A nanobody against a GrlR family regulatory protein from Sneathiella

The surface this nanobody covers on its target, a GrlR family regulatory protein from Sneathiella, is a stretch of β-strands bordered by loops. Acidic and neutral polar side chains lie there among valines and prolines. Every structure and binding outcome below is a prediction, obtained by evaluating computer models of the interface rather than by experiment.

Target sequence: MNGLYKAQFQTPFGSGSAVFVLRDGHLRGGNGALYYVGNYRLDGETFSATLKTDRHTHDLTTASVFGMDKLNVTLEGVVNGNTITFDGVANEVPDMQVQGMLERLCD

Starting nanobody: QVQLQESGGGLVAAGGSLRLSCAASGNILRIFATGWYRQAPGKERELVASILRSGYSFYADSVKGRFTISRDNAKNTVYLAMASLKPEDTAVYYCAAKELGKSLPSLTDPAAYQYWGQGTQVTVSS

Co-folded model of the target and the binder:
Amino acid sequence: MNGLYKAQFQTPFGSGSAVFVLRDGHLRGGNGALYYVGNYRLDGETFSATLKTDRHTHDLTTASVFGMDKLNVTLEGVVNGNTITFDGVANEVPDMQVQGMLERLCD
Amino acid sequence: QVQLQESGGGLVAAGGSLRLSCAASGNILRIFATGWYRQAPGKERELVASILRSGYSFYADSVKGRFTISRDNAKNTVYLAMASLKPEDTAVYYCAAKELGKSLPSLTDPAAYQYWGQGTQVTVSS
């Protein structure tokens, strides 16, 4: 499970991507404007995670796919080989679902 | 396919309590969310509560503080503990499940859910 991952994800507001490091139950990632910090658990093929989002760079062109910069997100997913497919919700806005995948790039 | 079976409905006096159960069987590893909806006569089906596999849960405003959703992963069962019941809680209660990777509608929207139980009647007498 430890490794560097590409994330691709979508919400009703749009799509996004990020790079994540998964290591020893810790999840850290980001893209050009936002970063993500949290924890994950693997139980067999079941993946679960909680993470916080925040903005690290204020620019005029990059928006959070959640429509808000600071959120707590809960993810649930399934591991299949080097890929984790997931759904999630923004805890502060239960109407806001996210879907996506993590694909392992390297160790 | 996933099958959902509700149980635990019945007649109860106002102020009383009930616990509903939703047992899931079939291809359950891909279930993202399980929720309870209710429908009173002449009304639209409405969300009561929903819970993720992780235990994260959320509630309709009308039941917050009175109802608790929970899950037992070993039994593949989701429970709705209903306390301080009111006549307004009288309805058919439906269990629903959302599969991973399916639609993006809000989890408060019944269109988000692919699997539905047959429903169980809850009647709260005054």
């Amino acid at each position: 499970m430890n490794g560097l991952y590409k994330a691709q994800f979508q919400t009703p507001f749009g799509s996004g991507s990020a790079v994540f490091v998964l290591r020893d139950g810790h999840l850290r990632g980001g893209n050009g404007a936002l970063y993500y910090v949290g924890n994950y658990r693997l139980d067999g093929e079941t993946f679960s995670a909680t993470l916080k989002t925040d903005r690290h760079t204020h620019d005029l062109t990059t928006a959070s796919v959640f429509g808000m910069d600071k959120l707590n997100v809960t993810l649930e997913g399934v591991v299949n080989g080097n890929t984790i497919t997931f759904d999630g919700v923004a805890n502060e806005v239960p109407d806001m679902q996210v879907q996506g995948m993590l694909e392992r790039l390297c160790d | 396919q996933v099958q959902l079976q509700e149980s635990g409905g019945g007649l109860v006096a106002a102020g009383g309590s009930l616990r509903l159960s939703c047992a899931a069987s079939g291809n359950i590893l891909r279930i993202f969310a399980t929720g309870w909806y209710r429908q009173a006569p002449g009304k639209e089906r409405e969300l009561v509560a929903s819970i993720l596999r992780s235990g994260y849960s959320f509630y309709a405003d009308s039941v917050k503080g009175r109802f608790t959703i929970s899950r037992d992963n070993a039994k593949n069962t989701v429970y709705l503990a209903m306390a301080s019941l009111k006549p307004e809680d009288t309805a058919v209660y439906y269990c629903a499940a959302k599969e991973l990777g399916k639609s993006l509608p809000s989890l408060t929207d019944p269109a988000a859910y692919q699997y539905w139980g047959q429903g169980t009647q809850v009647t709260v007498s005054s």

Residues are numbered sequentially along each chain, without an antibody numbering scheme. Mutations are always in the nanobody, whose binding loops are CDR1, CDR2 and CDR3. Each mutant is made from, and compared with, the best design so far, called the parent. The first parent has no reliably modelled position on the target, so its residues have no assignable contacts.

The first mutant, Ser54Lys, replaces a small polar CDR2 residue with a long, positively charged one. When it is applied, binding is predicted to weaken. The mutant cannot be placed reliably either, so no contact explains the loss.

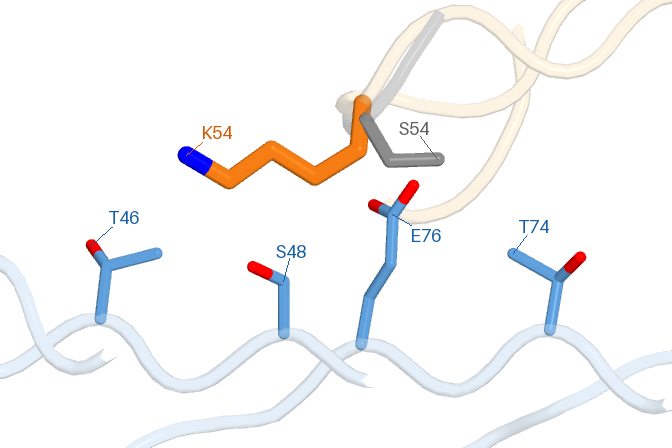
Ser54Lys near target Thr46, Ser48, Thr74 and Glu76, with the old side chain gray, the new one orange and target residues blue. Here and below, any dashes link polar atoms that lie close in one sampled model; the discussion ignores those that don't recur across predictions.

Arg53His puts a shorter, mostly uncharged ring at the neighboring CDR2 position. This mutant underperforms the parent in the prediction. Its placement is again uncertain, and the cause is unknown.

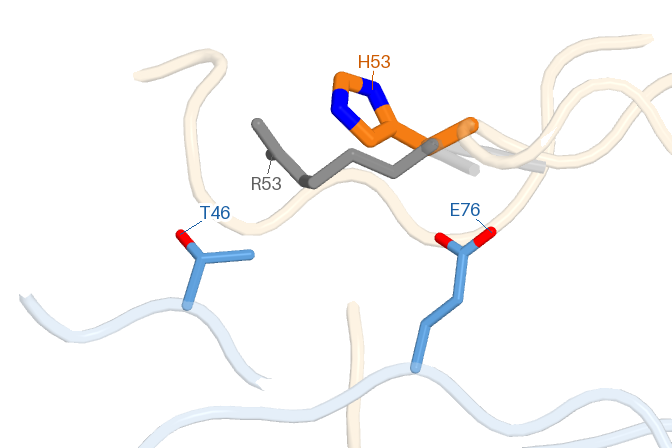
Arg53His near target Thr46 and Glu76.

Phe32Ala + Lys98Tyr removes an aromatic ring from CDR1 and exchanges a CDR3 charge for a ring. Predicted binding is impaired. With no dependable model of the complex, the effects of the two mutations cannot be told apart.

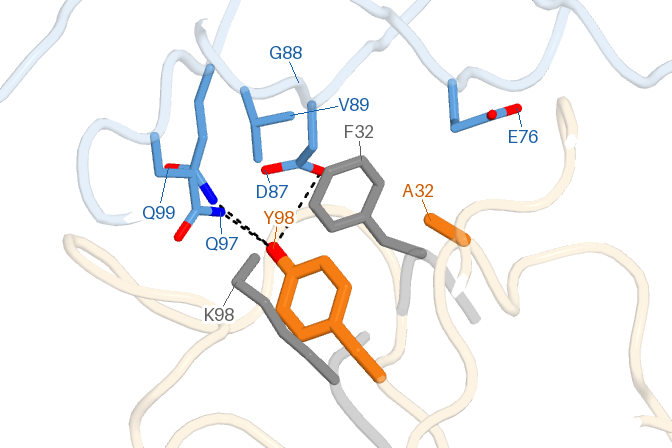
Phe32Ala + Lys98Tyr near target Glu76, Asp87, Val89 and Gln97.

Leu52Arg + Arg53Met moves the positive charge one place along CDR2. With this pair, the association is expected to weaken. There is still no settled binding position from which to infer a reason, and the starting sequence remains the parent.

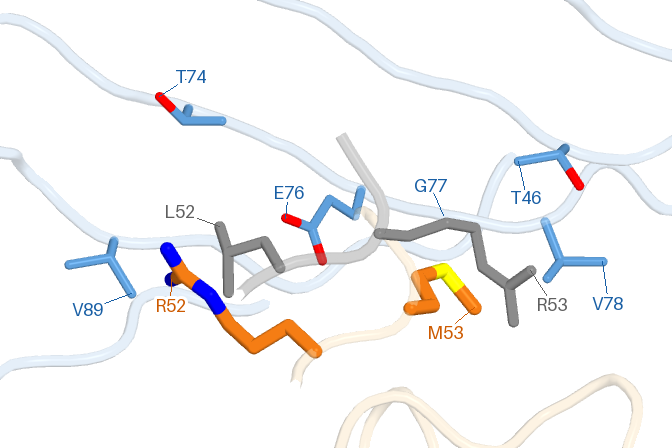
Leu52Arg + Arg53Met near target Thr46, Thr74, Glu76 and Val78.

Phe32Pro exchanges the CDR1 aromatic residue for a compact ring that restricts the backbone. The mutant is predicted to outperform the parent, and it takes its place. The nanobody now has a credible position, with Pro32 resting against target Glu76 and Asp87. Proline may hold the loop in a shape that suits this surface. Small size alone may not suffice, since alanine did not help, although it came with another mutation.

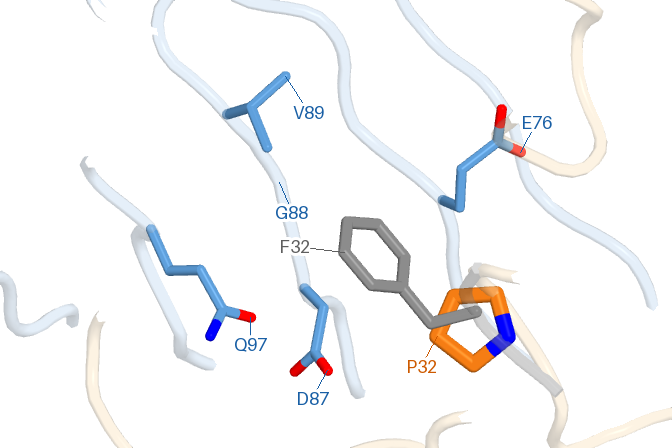
Phe32Pro near target Glu76, Asp87, Val89 and Gln97.

Pro105Leu + Leu107Thr alters CDR3. In the parent, Pro105 lies against target Pro12 and hydrogen-bonds through its backbone to target Gln97, which Leu107 also touches. Predicted binding is greatly improved, and both mutations are carried forward. Yet Leu105 only grazes target Gln97, and Thr107 only grazes Pro94 and Gln97. The gains appear elsewhere: Leu29 meets target Glu45, Leu104 meets target Val98, and Ser106 hydrogen-bonds to target Asp95. The pair probably lets the loop settle differently, though neither mutation can be credited alone.

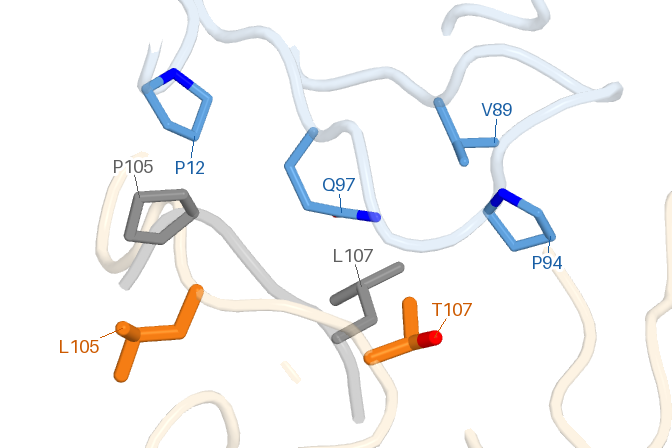
Pro105Leu + Leu107Thr near target Pro12, Val89, Pro94 and Gln97.

Phe58Leu + Leu100Glu changes a CDR2 residue that touches target Pro94 and a CDR3 residue seated on target Val78, Thr85, Phe86 and Asp87. When the pair is applied, binding should weaken sharply, according to the model. The nanobody can no longer be placed with confidence. A carboxylate on a partly nonpolar patch, beside target Asp87, is a plausible cause, but the lost ring at position 58 may contribute.

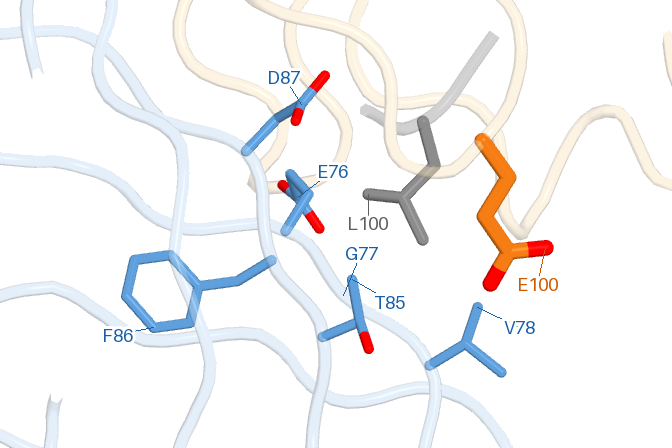
Leu100Glu, with the mutant laid onto the earlier design's pose, near target Val78, Thr85, Phe86 and Asp87.

Pro32Arg + Tyr56Phe replaces the proline lying on target Glu76 and Asp87 and removes the hydroxyl from a CDR2 tyrosine that touches target Asn91. The mutant falls far below the parent in the prediction, and no reliable binding position survives. Arginine might seem suited to acidic neighbors, but like phenylalanine and alanine it lacks proline's backbone constraint. The missing hydroxyl could also matter.

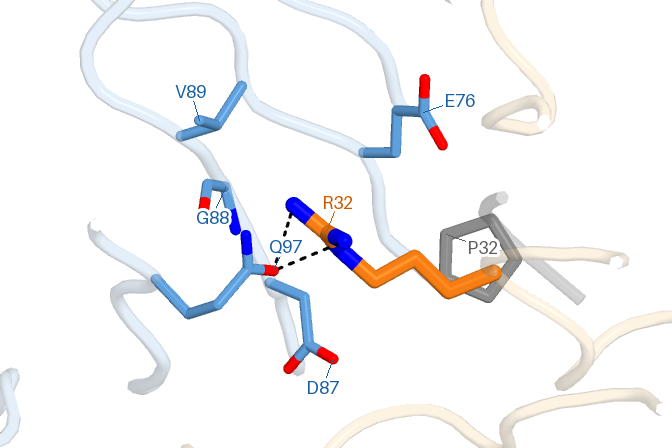
Pro32Arg near target Glu76, Asp87, Val89 and Gln97.

Ser103Gly + Leu105Phe changes a serine whose backbone hydrogen-bonds to target Gln99 and the leucine that skims target Gln97. Computed binding is impaired. Gly103 keeps the backbone bond, while Phe105 only brushes target Asp95 and Gln97. Lys98, Lys102 and Thr107 gain contacts with target Gln97, Gln99 and Pro94, respectively, but Ser106 loses its hold on target Asp95. That loss, or the flexibility of glycine, may outweigh the gains.

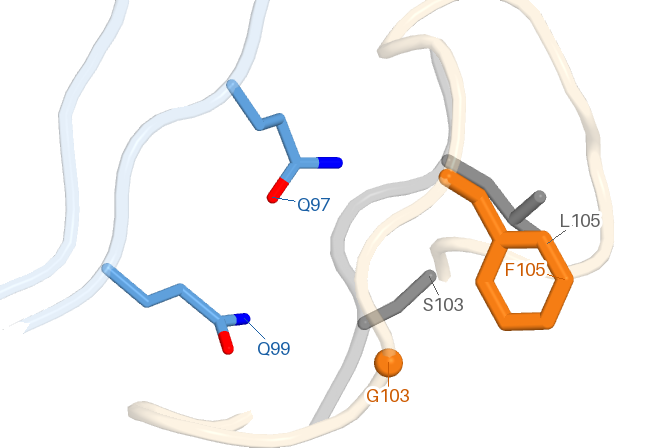
Ser103Gly + Leu105Phe near target Gln97 and Gln99.

Phe58Met + Leu100Val makes nonpolar replacements for the ring on target Pro94 and the leucine on the target's strands. With these, binding is expected to weaken greatly. Met58 still touches target Pro94. Val100 retains target Thr85, Phe86 and Asp87 but no longer reaches Val78, and Pro32 loses target Asp87. Position 100 may therefore need leucine's length as well as its nonpolar character, although the mutation is not tested alone.

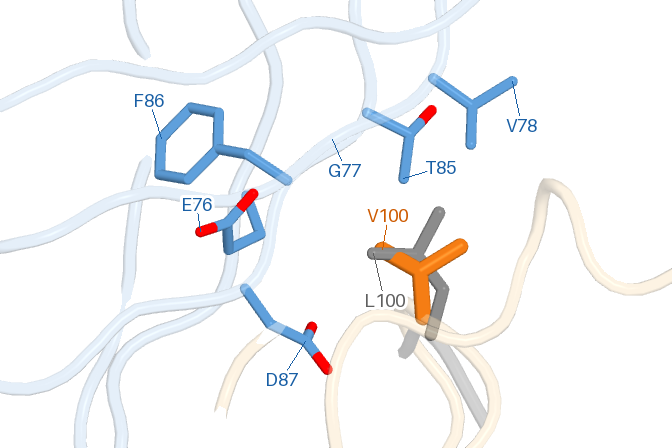
Leu100Val near target Val78, Thr85, Phe86 and Asp87.

Gly101His + Thr107Leu adds a side chain where CDR3 offers only a backbone hydrogen bond to target Asp87, and restores leucine where threonine grazes target Pro94 and Gln97. The mutant is predicted to outperform the parent and becomes the new one. His101 keeps the backbone bond, lies against target Thr85, Gln99 and Gly100, and hydrogen-bonds to the backbone of target Phe86 and Gly100. Leu107 settles on target Val89 and Gln97. Both plausibly help, one as a flat ring with polar nitrogens and the other as added nonpolar surface.

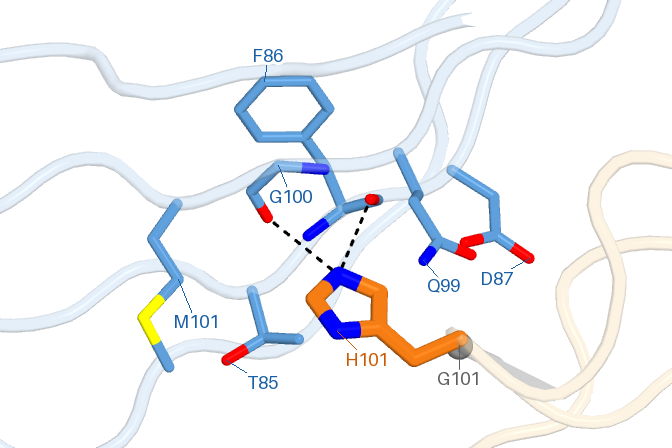
Gly101His near target Thr85, Phe86, Asp87, Gln99 and Gly100.

Arg53Lys + Ser54Phe changes an arginine resting on target Thr46 and a serine that hydrogen-bonds to target Glu76 through both side chain and backbone. Predicted binding is severely impaired. Lys53 shifts onto target Glu76. Phe54 keeps the backbone bond and presses against target Ser48, Thr74 and Glu76, but has no hydroxyl to offer. A bulky ring may fit this polar spot poorly, and the departure from Thr46 may also be costly.

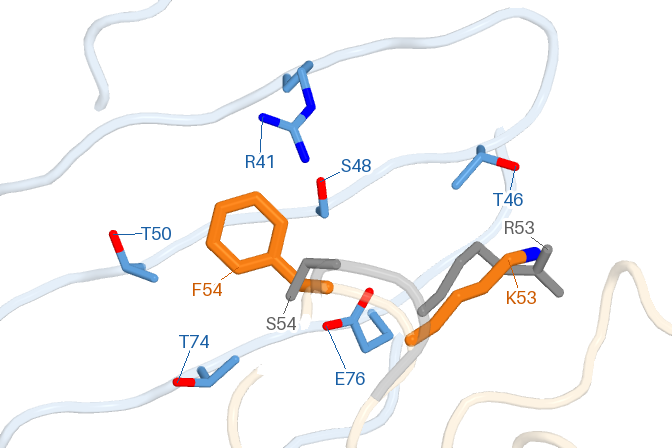
Arg53Lys + Ser54Phe near target Thr46, Ser48, Thr74 and Glu76.

Leu105Ile moves the branch point of a side chain that only skims target Gln97. When it is applied, predicted binding stays about the same, and the parent is kept. The Ile105 backbone and the Lys98 side chain each gain a hydrogen bond to target Gln97, with no clear benefit. The side chain at position 105 seems to contribute little direct contact.

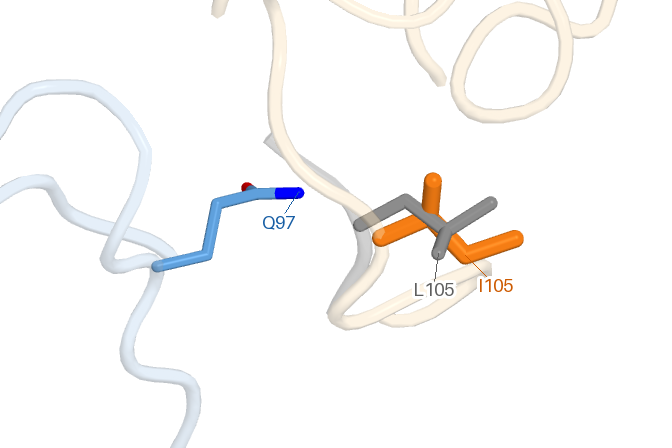
Leu105Ile near target Gln97.

Leu52Ile + Ser103Arg changes a CDR2 leucine lying on target Thr74 and Glu76 and a CDR3 serine that now only brushes target Gln97 and Gln99. The mutant underperforms the parent by a wide margin in the prediction. Its position on the target becomes uncertain, so the contacts cannot show whether the altered branching or the long charged side chain is responsible.

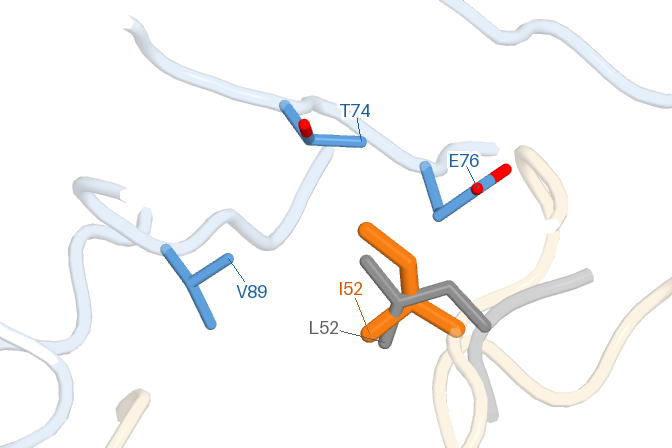
Leu52Ile, with the mutant laid onto the earlier design's pose, near target Thr74, Glu76 and Val89.

Ser54Gly removes the hydroxyl that hydrogen-bonds to target Glu76. Computed binding is essentially unchanged, and serine stays. Gly54 preserves the backbone bond to Glu76, so the hydroxyl appears dispensable. The poorer results with lysine and phenylalanine here may thus reflect added bulk, though the lysine mutant had no reliable placement and phenylalanine came with another mutation.

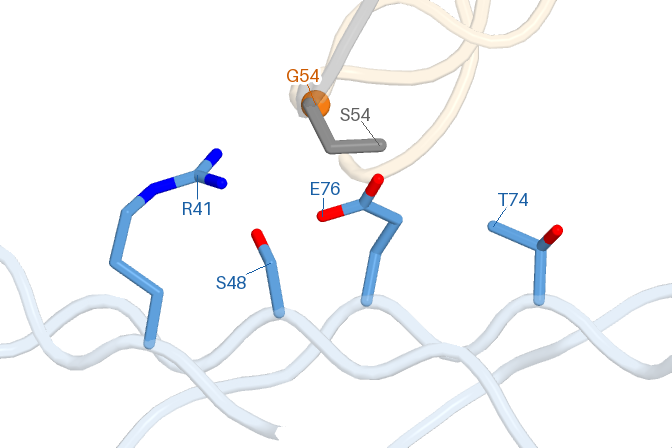
Ser54Gly near target Arg41, Ser48, Thr74 and Glu76.

Leu29Phe + His101Tyr enlarges a CDR1 leucine resting on target Glu45 and Val78 and the histidine bonded to the backbone of target Phe86 and Gly100. With this pair, binding is expected to weaken. Phe29 only grazes target Thr46 and Val78. Tyr101 keeps the packing and the backbone bond to target Asp87, and even reaches target Met101, but loses the hydrogen bonds made by the histidine ring. Either the looser CDR1 fit or those lost bonds could explain the result.

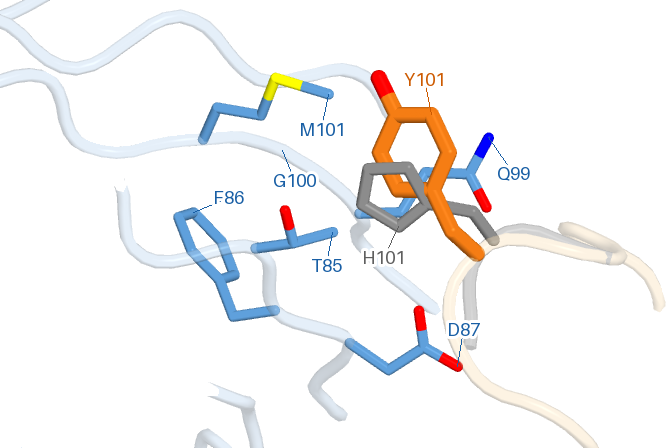
His101Tyr near target Thr85, Phe86, Gln99, Gly100 and Met101.

Leu100Arg + Leu104Gln makes two CDR3 leucines polar. Leu100 sits on target Gly77, Val78, Phe86 and Asp87, while Leu104 spans target Gln10, Thr11, Pro12, Gln97, Val98 and Gln99. The mutant is predicted to fall far short of the parent. Arg100 forms salt bridges with target Glu76 and Asp87, and Arg53 also pairs with Glu76, but Leu52 and Ser54 lose their contacts with that glutamate. Gln104 hydrogen-bonds to the backbone of target Gln10 yet gives up Pro12, Gln97 and Val98. The new polar bonds probably cannot repay the lost nonpolar packing and the disturbance to CDR2.

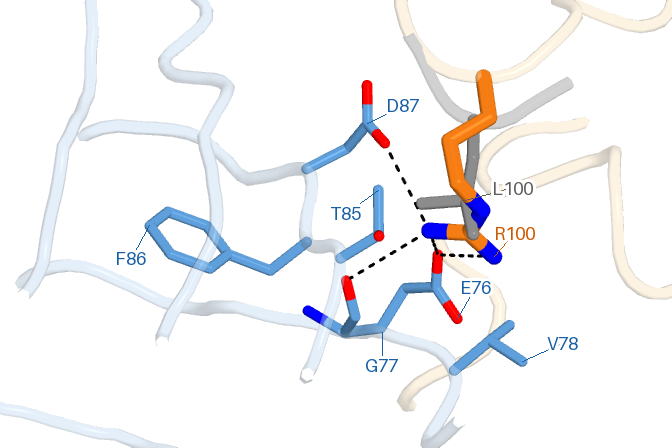
Leu100Arg near target Glu76, Gly77, Val78, Phe86 and Asp87.

The best design overall is the parent produced by Gly101His + Thr107Leu. Because position 107 has returned to leucine, it differs from the start by Phe32Pro + Gly101His + Pro105Leu. Its interface is modelled with confidence, and it is predicted to bind far better than the starting nanobody.

Final nanobody: QVQLQESGGGLVAAGGSLRLSCAASGNILRIPATGWYRQAPGKERELVASILRSGYSFYADSVKGRFTISRDNAKNTVYLAMASLKPEDTAVYYCAAKELHKSLLSLTDPAAYQYWGQGTQVTVSS

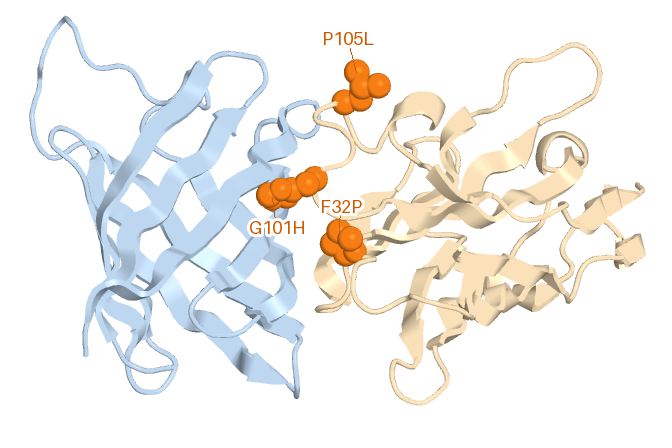
The whole final complex, with the target pale blue, the nanobody pale orange and the side chains that differ from the start as orange spheres.

The predictions favor a binder that lays CDR3 across the target's strands, with leucine at position 100 reaching target Val78, at 104 covering target Pro12 and Val98, and at 107 against target Val89. At 101 they favor histidine, a ring able to hydrogen-bond to the target backbone. Lys98 pairs with target Asp87, and Ser106 bonds to target Asp95, while 105 accepts leucine or isoleucine. In CDR1, proline at 32 has the most direct support, and Leu29 adds packing. In CDR2, the models favor keeping Leu52, Arg53, Tyr56 and Phe58, with a small residue at 54 whose backbone can bond to target Glu76.

The predictions discourage a shorter or charged side chain at 100, a polar one at 104, bulk at 54 and the loss of Pro32, although most of this evidence comes from paired mutations. Despite the target's acidic residues, no mutant that introduces lysine or arginine is predicted to bind better. On this surface, the models favor loop shape, close nonpolar packing and backbone hydrogen bonds over added charge.